Client: How does a small protein grip a surface where greasy side chains sit among charged groups and exposed backbone? Covering the greasy parts helps, but burying a polar group without a partner has a cost. My target is MazF, a toxin-family protein from Caldicellulosiruptor.

The target sequence is: MDKTLIKMKIAELEKKLEDVLDVLHPEDYSEYLDYIDWLITKTDLFLKGRSFKKGKDYKKFGTFKRGDIVLVNFGYNVGTEKNKIRWAIVIDINNLPTFGTVTVVPLTTKQGRTVNHPTCVFVGHIPPLPSNKTYVDVGNIRSISKLRIMRTVGRANNDVLNAVDEKLKELFLGKY

The starting binder, a 78-residue minibinder, is: GDDDDDEAELEALMRRARREMRRARTPEEKFRILAPVYERMARAQGQDSTEEEVESFVRAILGLAEGDEHDEFFRRRR

Predicted complex (target, then binder):
């Protein structure tokens, strides 16, 4: 297969993006721009991921330890979520540098959540993060490509990790 | 609505998975039980899952209870 089919599909994508813009309400322009920025970023990550899969750079994935607080670009997904750059806590115990993925639980500061919410754990302040009202959204646990990790910013303390662990055990393992 | 039905289905799947995990002996059995749970969670958020992502999830959950005794099983999978 040569580049001709690919170039035809690139032109099709450009037309689709313009057609959507032509009918999009102006109040949605900022979100549409963010969506397109994610498409551009995802294209860069596709190329980077090809290099890692061929073993040329796989040792550059890095090692993440349980408790690391990371900034993650979750991107845009079909249906439900907007503004996907979020802090998260790494929960993997033995995440080797040769693994391309890591499992995280996202953080949120959204007002109105309560300690009785089955999927969230209130943890208050997690240095160095700025909020005093941080929740760990354990029910939204995700396994992600390490390429989505923008940077590591700190570590969760043992009390936070114990609370997350207990919720994960309740959700997926039950109690003895 | 449809969102309520999906949440109820996931909760039922998770309850069944917890019951089956009590009897599971091998990493293969545990993977078969937990993988569909994660795949359903991902689909509820508009995602398909890669095999590597599912393995990462299962490895992380099993690490909470069992430490690193399953590491050889996950090294052999791709």
């Amino acid at each position: 297969m040569d580049k001709t089919l690919i170039k035809m599909k690139i032109a099709e994508l450009e037309k689709k993006l313009e057609d959507v813009l032509d009918v999009l309400h102006p109040e949605d322009y900022s979100e549409y721009l963010d969506y397109i920025d994610w498409l551009i970023t995802k294209t860069d990550l596709f190329l980077k991921g090809r290099s890692f899969k061929k073993g040329k750079d796989y040792k550059k994935f890095g090692t993440f330890k349980r408790g690391d607080i990371v900034l993650v670009n979750f991107g845009y997904n079909v249906g439900t979520e907007k503004n996907k750059i979020r802090w998260a806590i790494v929960i993997d115990i033995n995440n080797l540098p040769t693994f391309g993925t890591v499992t995280v639980v996202p953080l949120t500061t959204k007002q109105g959540r309560t300690v009785n919410h089955p999927t969230c754990v209130f943890v208050g302040h997690i240095p160095p993060l700025p909020s005093n009202k941080t929740y760990v959204d354990v029910g939204n646990i995700r396994s992600i490509s390490k390429l989505r990790i923008m940077r590591t910013v700190g570590r969760a303390n043992n009390d936070v990790l114990n609370a997350v662990d207990e919720k994960l055990k309740e959700l997926f393992l039950g109690k003895y | 609505g449809d969102d309520d039905d999906d949440e109820a289905e996931l909760e039922a799947l998770m309850r069944r998975a917890r019951r089956e995990m009590r009897r599971a002996r091998t990493p293969e059995e545990k993977f078969r039980i937990l993988a569909p749970v994660y795949e359903r969670m991902a689909r509820a958020q508009g995602q398909d899952s890669t095999e590597e992502e599912v393995e990462s999830f299962v490895r992380a959950i099993l690490g909470l209870a069992e430490g690193d005794e399953h590491d050889e099983f996950f090294r052999r999978r791709r």

Consultant: Every structure and change in binding here is computed, not measured. Each step is compared with the working design, the best so far. Swaps are always in the binder, and residues numbered above 78 belong to the target.

Client: Do E53Q and A60L improve binding?

Consultant: No, the prediction is a regression. Both sit in helix 3. Q53 stays against the target's S143, and L60 adds I93 to alanine's contacts with I91 and T103. But the binder's S56 loses its hydrogen bonds to T103, and E52 its backbone bond to T101. The larger leucine may prop the helix away from that strand.

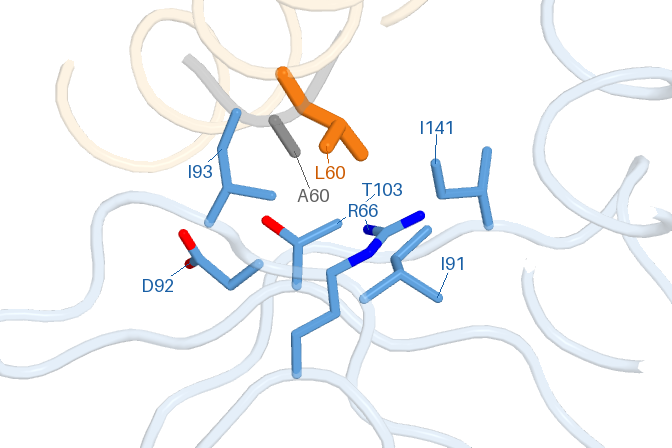
A60L near the target's I91, I93 and T103, with the old side chain gray, the new one orange and target residues blue. Dashes in these pictures mark polar contacts in a single prediction; some don't hold up in repeat predictions, and the text doesn't count them.

Client: Would the binder hold on more firmly with Y38H and R59Q?

Consultant: No, far less firmly in the prediction, which finds no reliable placement. Y38, in helix 2, normally lies against R142 and S143 and hydrogen-bonds to the S143 backbone, while R59 in helix 3 rests on F99. Histidine may be too short to do tyrosine's job, though either swap could be responsible.

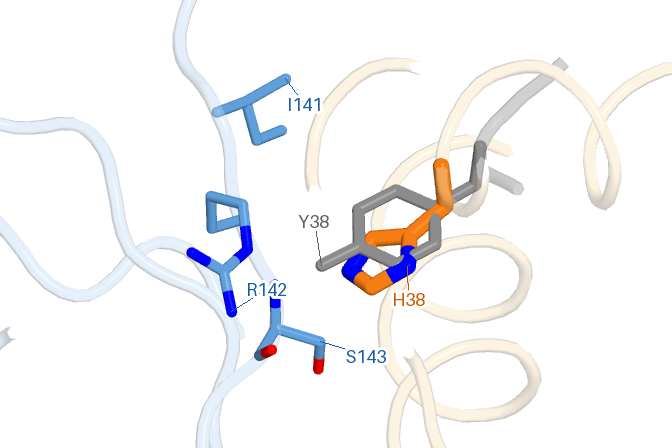
Y38H beside the target's I141, R142 and S143.

Client: How does a variant with E55I, G63N and D71E fare?

Consultant: It is predicted to fare better, and all three swaps enter the working design. The contacts don't explain why. In helix 3, position 55 has no lasting partner before or after, and 63 only grazes I93. In helix 4, E71 gives up aspartate's hydrogen bond to N94. Elsewhere, the binder's S56 gains a bond to T101, while other contacts come and go.

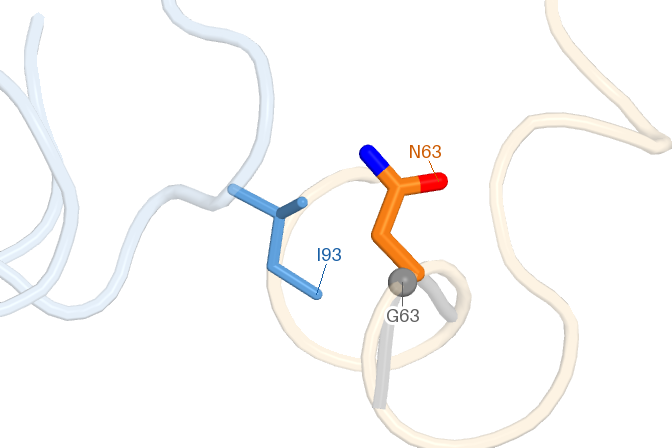
G63N next to the target's I93.

Client: With Q47L and R59Q, is binding tighter or looser?

Consultant: Neither; it is expected to be about the same, so neither swap is kept. In the loop after helix 2, L47 still touches the target's N77 and R142 but cannot hydrogen-bond to them as glutamine does. Q59 loses arginine's bond to the N94 backbone and only brushes F99. These bonds look dispensable, which makes Y38H the likelier culprit earlier.

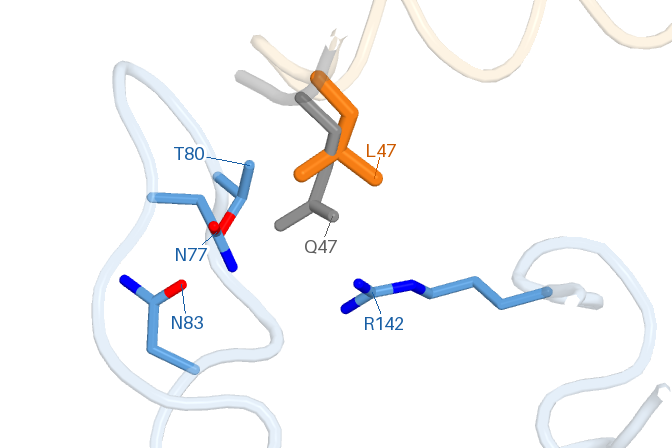
Q47L among the target's N77, T80, N83 and R142.

Client: Evaluate Q45Y with R59F: better, worse or equivalent?

Consultant: A far worse binder by prediction, with no dependable bound arrangement. Q45, in helix 2, hydrogen-bonds to N140 and, through its backbone, to N83. A rigid ring may not fit that polar spot. Phenylalanine at 59 also removes the bond to N94, so the blame is uncertain.

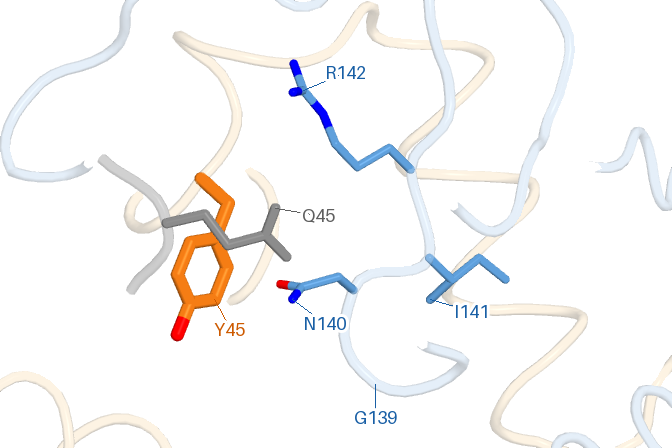
Q45Y, laid onto the earlier design's pose, near the target's G139, N140 and R142.

Client: Are Q45F and A65P an improvement?

Consultant: No, a large computed regression, again without a trustworthy placement. Phenylalanine cannot replace glutamine's side-chain bond to N140. A65 touches L173 from helix 3, where proline, lacking a backbone NH, could disturb the helix. Both rings tried at 45 accompany a collapse, but neither comes alone.

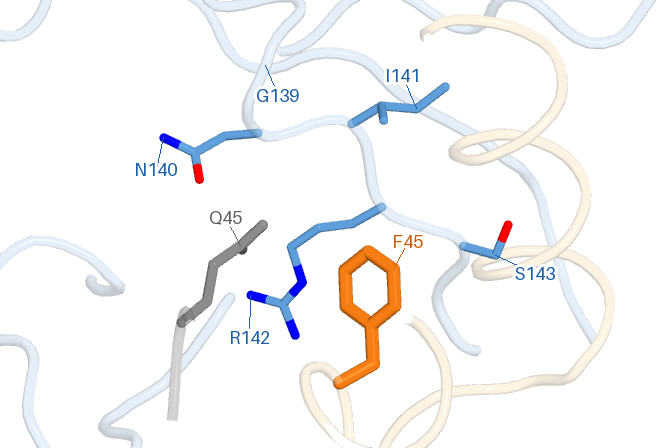
Q45F, laid onto the earlier design's pose, near the target's N140, I141 and R142.

Client: Would R22N and S56W give a firmer hold?

Consultant: No, the modelled hold is about as firm as before. Position 22, in helix 1, only skims the target's tail either way. W56 trades serine's side-chain bonds to T101 and T103 for contact with D92, F99 and T101, keeping the backbone bond to T103. There seems to be room for a ring, with new surface perhaps offsetting lost bonds.

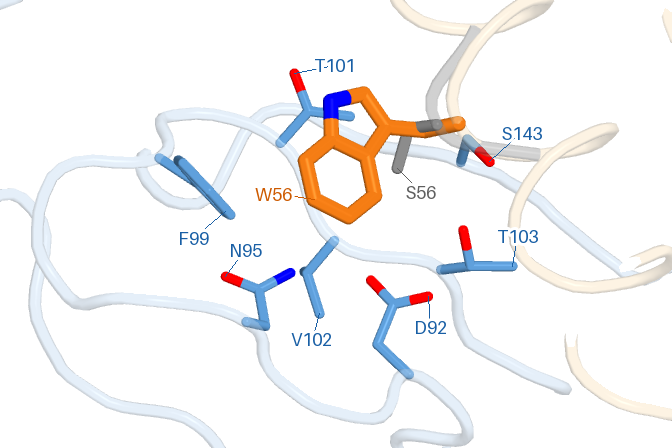
S56W among the target's D92, F99, T101 and T103.

Client: How do D4E, E7D and F57K fare together?

Consultant: Far worse, by prediction, and the binder finds no convincing position. The helix 1 swaps preserve charge at residues that have little or no target contact. F57, in helix 3, nestles against I141 and F172. Putting a charged lysine between those hydrophobic side chains is the likeliest cause.

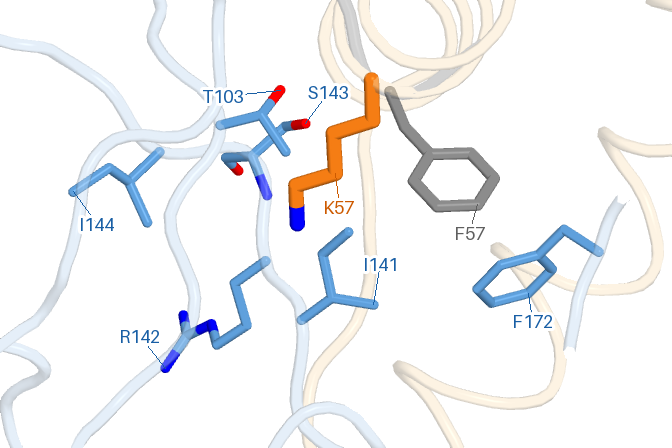
F57K, laid onto the earlier design's pose, near the target's I141, I144 and F172.

Client: Do S56N and R77K tighten or loosen binding?

Consultant: Neither; predicted binding is about level. N56 hydrogen-bonds to D92 and T103 and leans on T101, whereas serine bonds to both threonines. That looks like an even exchange of polar partners. The binder's position 77, in helix 4, has no regular contact as arginine or lysine.

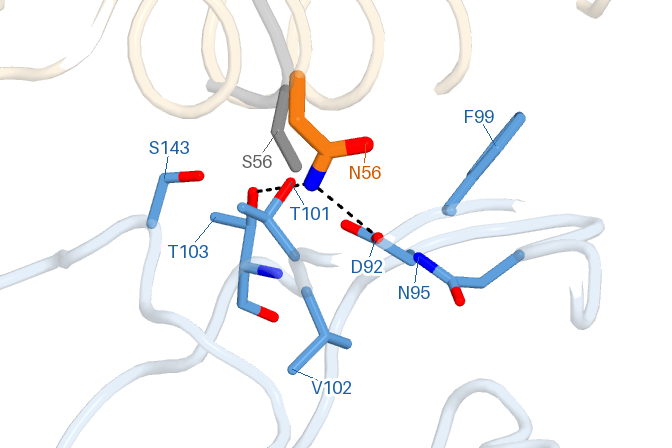
S56N beside the target's D92, T101 and T103.

Client: Better, worse or equivalent with R18K, F57S and D68E?

Consultant: Much worse in the model, and the binder shifts on the target. R18, in helix 1, hydrogen-bonds to the L171 backbone and touches F172; lysine bonds to the E170 backbone instead and leaves F172. S57 loses phenylalanine's contacts with I141 and F172, and the binder's M14 and V37 also come off F172. Loop position 68 stays unengaged. The loss probably reflects this uncovering of F172.

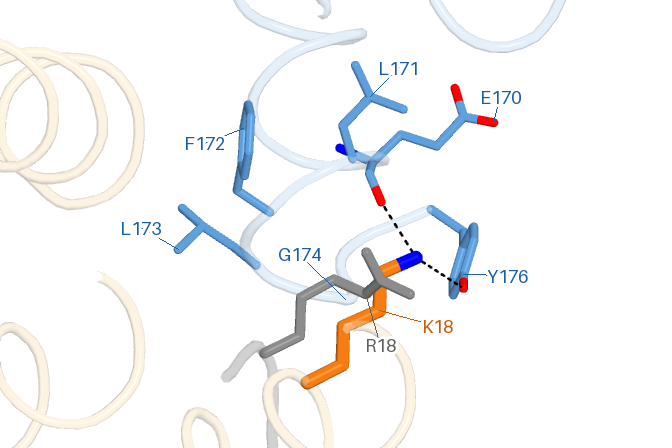
R18K near the target's E170, L171, F172 and G174.

Client: Is S56N an improvement when paired with E69D?

Consultant: No, computed binding is neither better nor worse. N56 again bonds to D92 and T103, and loop position 69 has no stable partner with either acid. The binder's D4 gains a salt bridge to R113, without evident benefit. The working design keeps its serine.

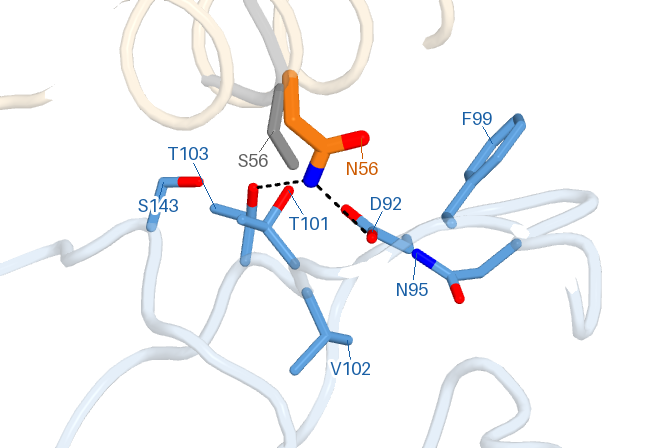
S56N with the target's D92, F99, T101 and T103.

Client: Would R18M, M21Y and D68Y make the grip firmer?

Consultant: No, the predicted grip is far weaker. M18 touches F172 and L173 but cannot make arginine's bond to the L171 backbone. Y21, also in helix 1, settles against L173, which methionine only grazes. The previously idle position 68 now reaches I93 and hydrogen-bonds to N94. So added contacts guarantee nothing. As with lysine at 18, the L171 bond is gone, which suggests it matters.

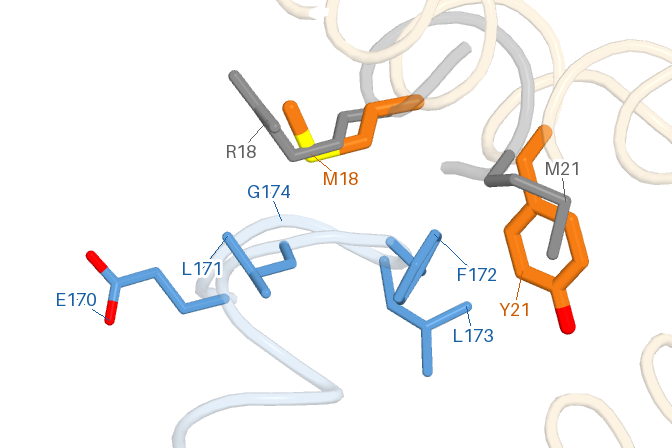
R18M and M21Y near the target's L171, F172 and L173.

Client: How does L64F with R77Q fare?

Consultant: It is expected to fare worse. L64, in helix 3, lies against D165 and L168 on a target helix. Phenylalanine adds K169, but the binder's I61 loses L173 and F57 loses its backbone bond to S143. Its position 77 still contacts nothing consistently. The ring may be too bulky here.

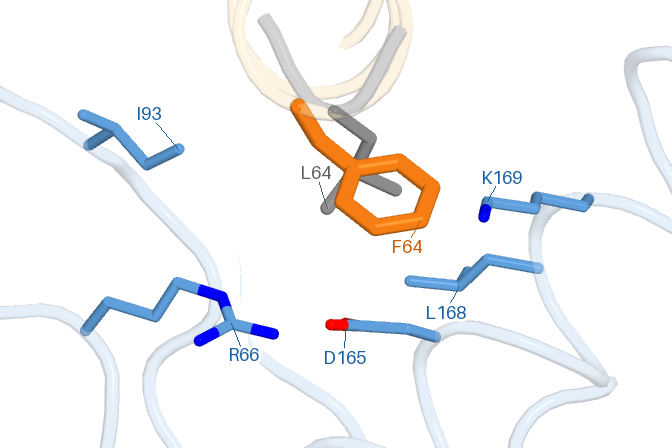
L64F beside the target's D165, L168 and K169.

Client: Is binding tighter or looser with S56T and L64I?

Consultant: Tighter, by prediction, and both swaps join the working design. T56 keeps the hydrogen bond to T101, gives up those to T103, and fits against T101 and V102. I64 keeps D165 and exchanges L168 for I91 and I93. Both side chains branch close to the backbone, which may suit these shallow contacts, but their shares can't be separated. I61 and F57 lose the same contacts as with L64F, so those losses alone are unlikely to explain that result.

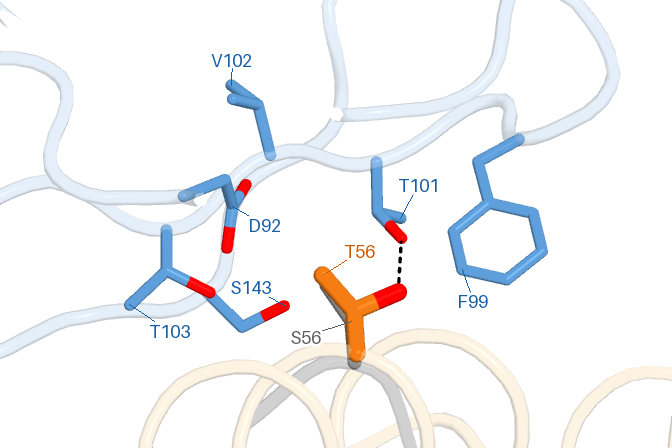
S56T near the target's T101, V102 and T103.

Client: Evaluate E52R with R59Q.

Consultant: A worse binder, as modelled. R52, in helix 3, still touches T101 but loses glutamate's hydrogen bond to the G100 backbone. Q59 lets go of N94 and F99. Since R59Q is tolerated alongside Q47L, suspicion falls on the charge reversal at 52, although the working design has changed since then.

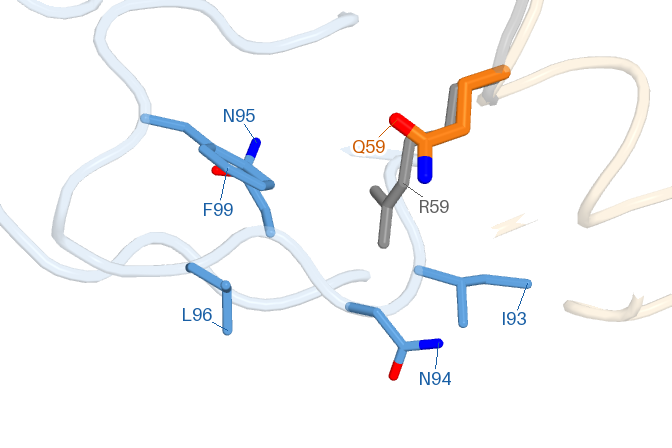
R59Q near the target's N94 and F99.

Client: Do M14I, E52T and T56P improve things?

Consultant: No, they bring a large predicted regression, with no credible docked structure. M14, in helix 1, normally covers L171 and F172, and isoleucine has less reach. Threonine at 52 may be too short to bond to G100. Proline removes the hydroxyl that bonds to T101 and may kink helix 3. Any of them could contribute.

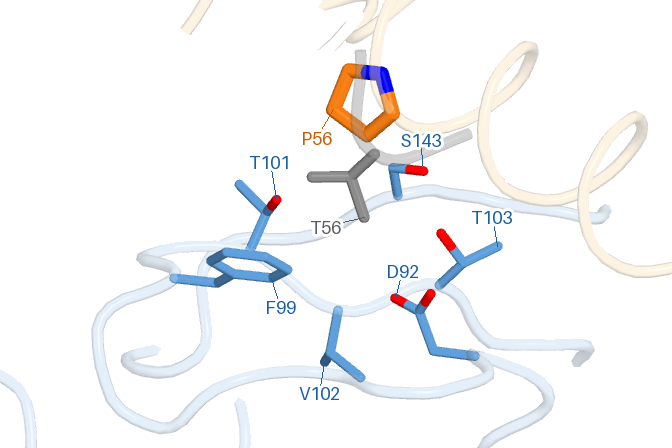
T56P near the target's T101, V102 and T103.

Client: Would it hold more firmly with E11Q and E20A?

Consultant: No, about as firmly as before in the prediction, so they are dropped. Both helix 1 positions lack persistent target contacts before and after, so their charges seem to matter little.

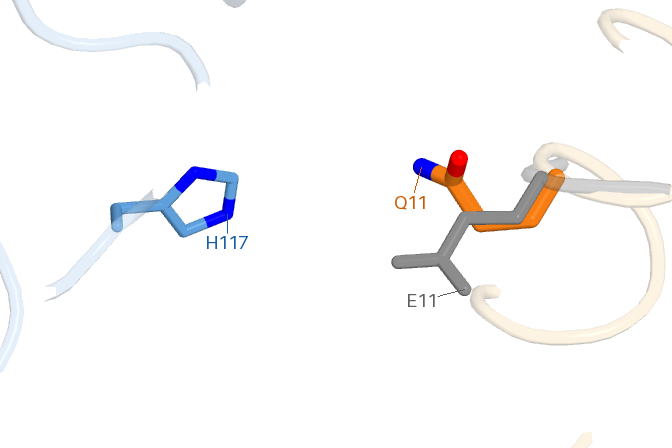
E11Q with the target's H117.

Client: How does the variant with E52Y, F57M and R78Q fare?

Consultant: Far worse, in the computed comparison. Y52 loses the G100 bond and hardly reaches T101. At the binder's tail, Q78 gives up arginine's bond to the T98 backbone and its contact with F99, though that bond also vanishes in neutral steps. M57 still touches I141 and F172, but a flexible chain may fill the space less well than a ring. No swap is isolated.

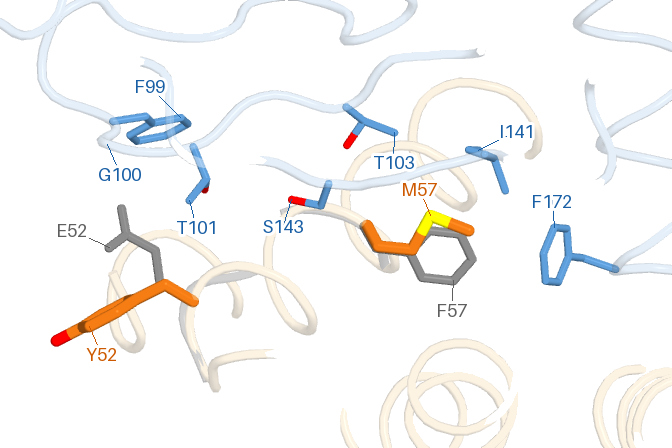
F57M and E52Y near the target's G100, T101, I141 and F172.

Client: Which design comes out best overall?

Consultant: The one carrying E55I, S56T, G63N, L64I and D71E. It is predicted to bind far better than the start, with a confidently modelled interface.

Its sequence is: GDDDDDEAELEALMRRARREMRRARTPEEKFRILAPVYERMARAQGQDSTEEEVITFVRAILNIAEGDEHEEFFRRRR

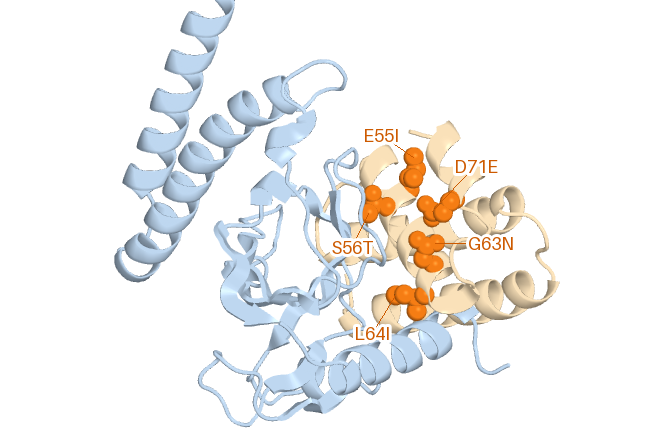
The whole final complex, with the target pale blue, the binder pale orange and side chains that differ from the start as orange spheres.

Client: What does this target want from a binder?

Consultant: The predictions favor a hydrophobic enclosure around the target's F172, built from the binder's M14, L34, V37, M41, F57 and I61. Phenylalanine is the preferred residue at 57, where charged, small and flexible replacements all appear in much poorer variants.

Around that core they favor polar side chains that reach specific partners: the binder's R18 to the L171 backbone, Y38 to the S143 backbone, E52 to the G100 backbone and Q45 to N140. Along helix 3 they favor compact residues, with alanine at 60 and threonine at 56 paired with isoleucine at 64. Position 56 also tolerates asparagine or tryptophan, and binder positions 11, 20, 47 and 69 accept the swaps tried.

They disfavor rings at 45 and 64, proline in helix 3, and added bulk that costs those polar anchors. Because every step combines swaps, each of these preferences is an inference about predicted binding.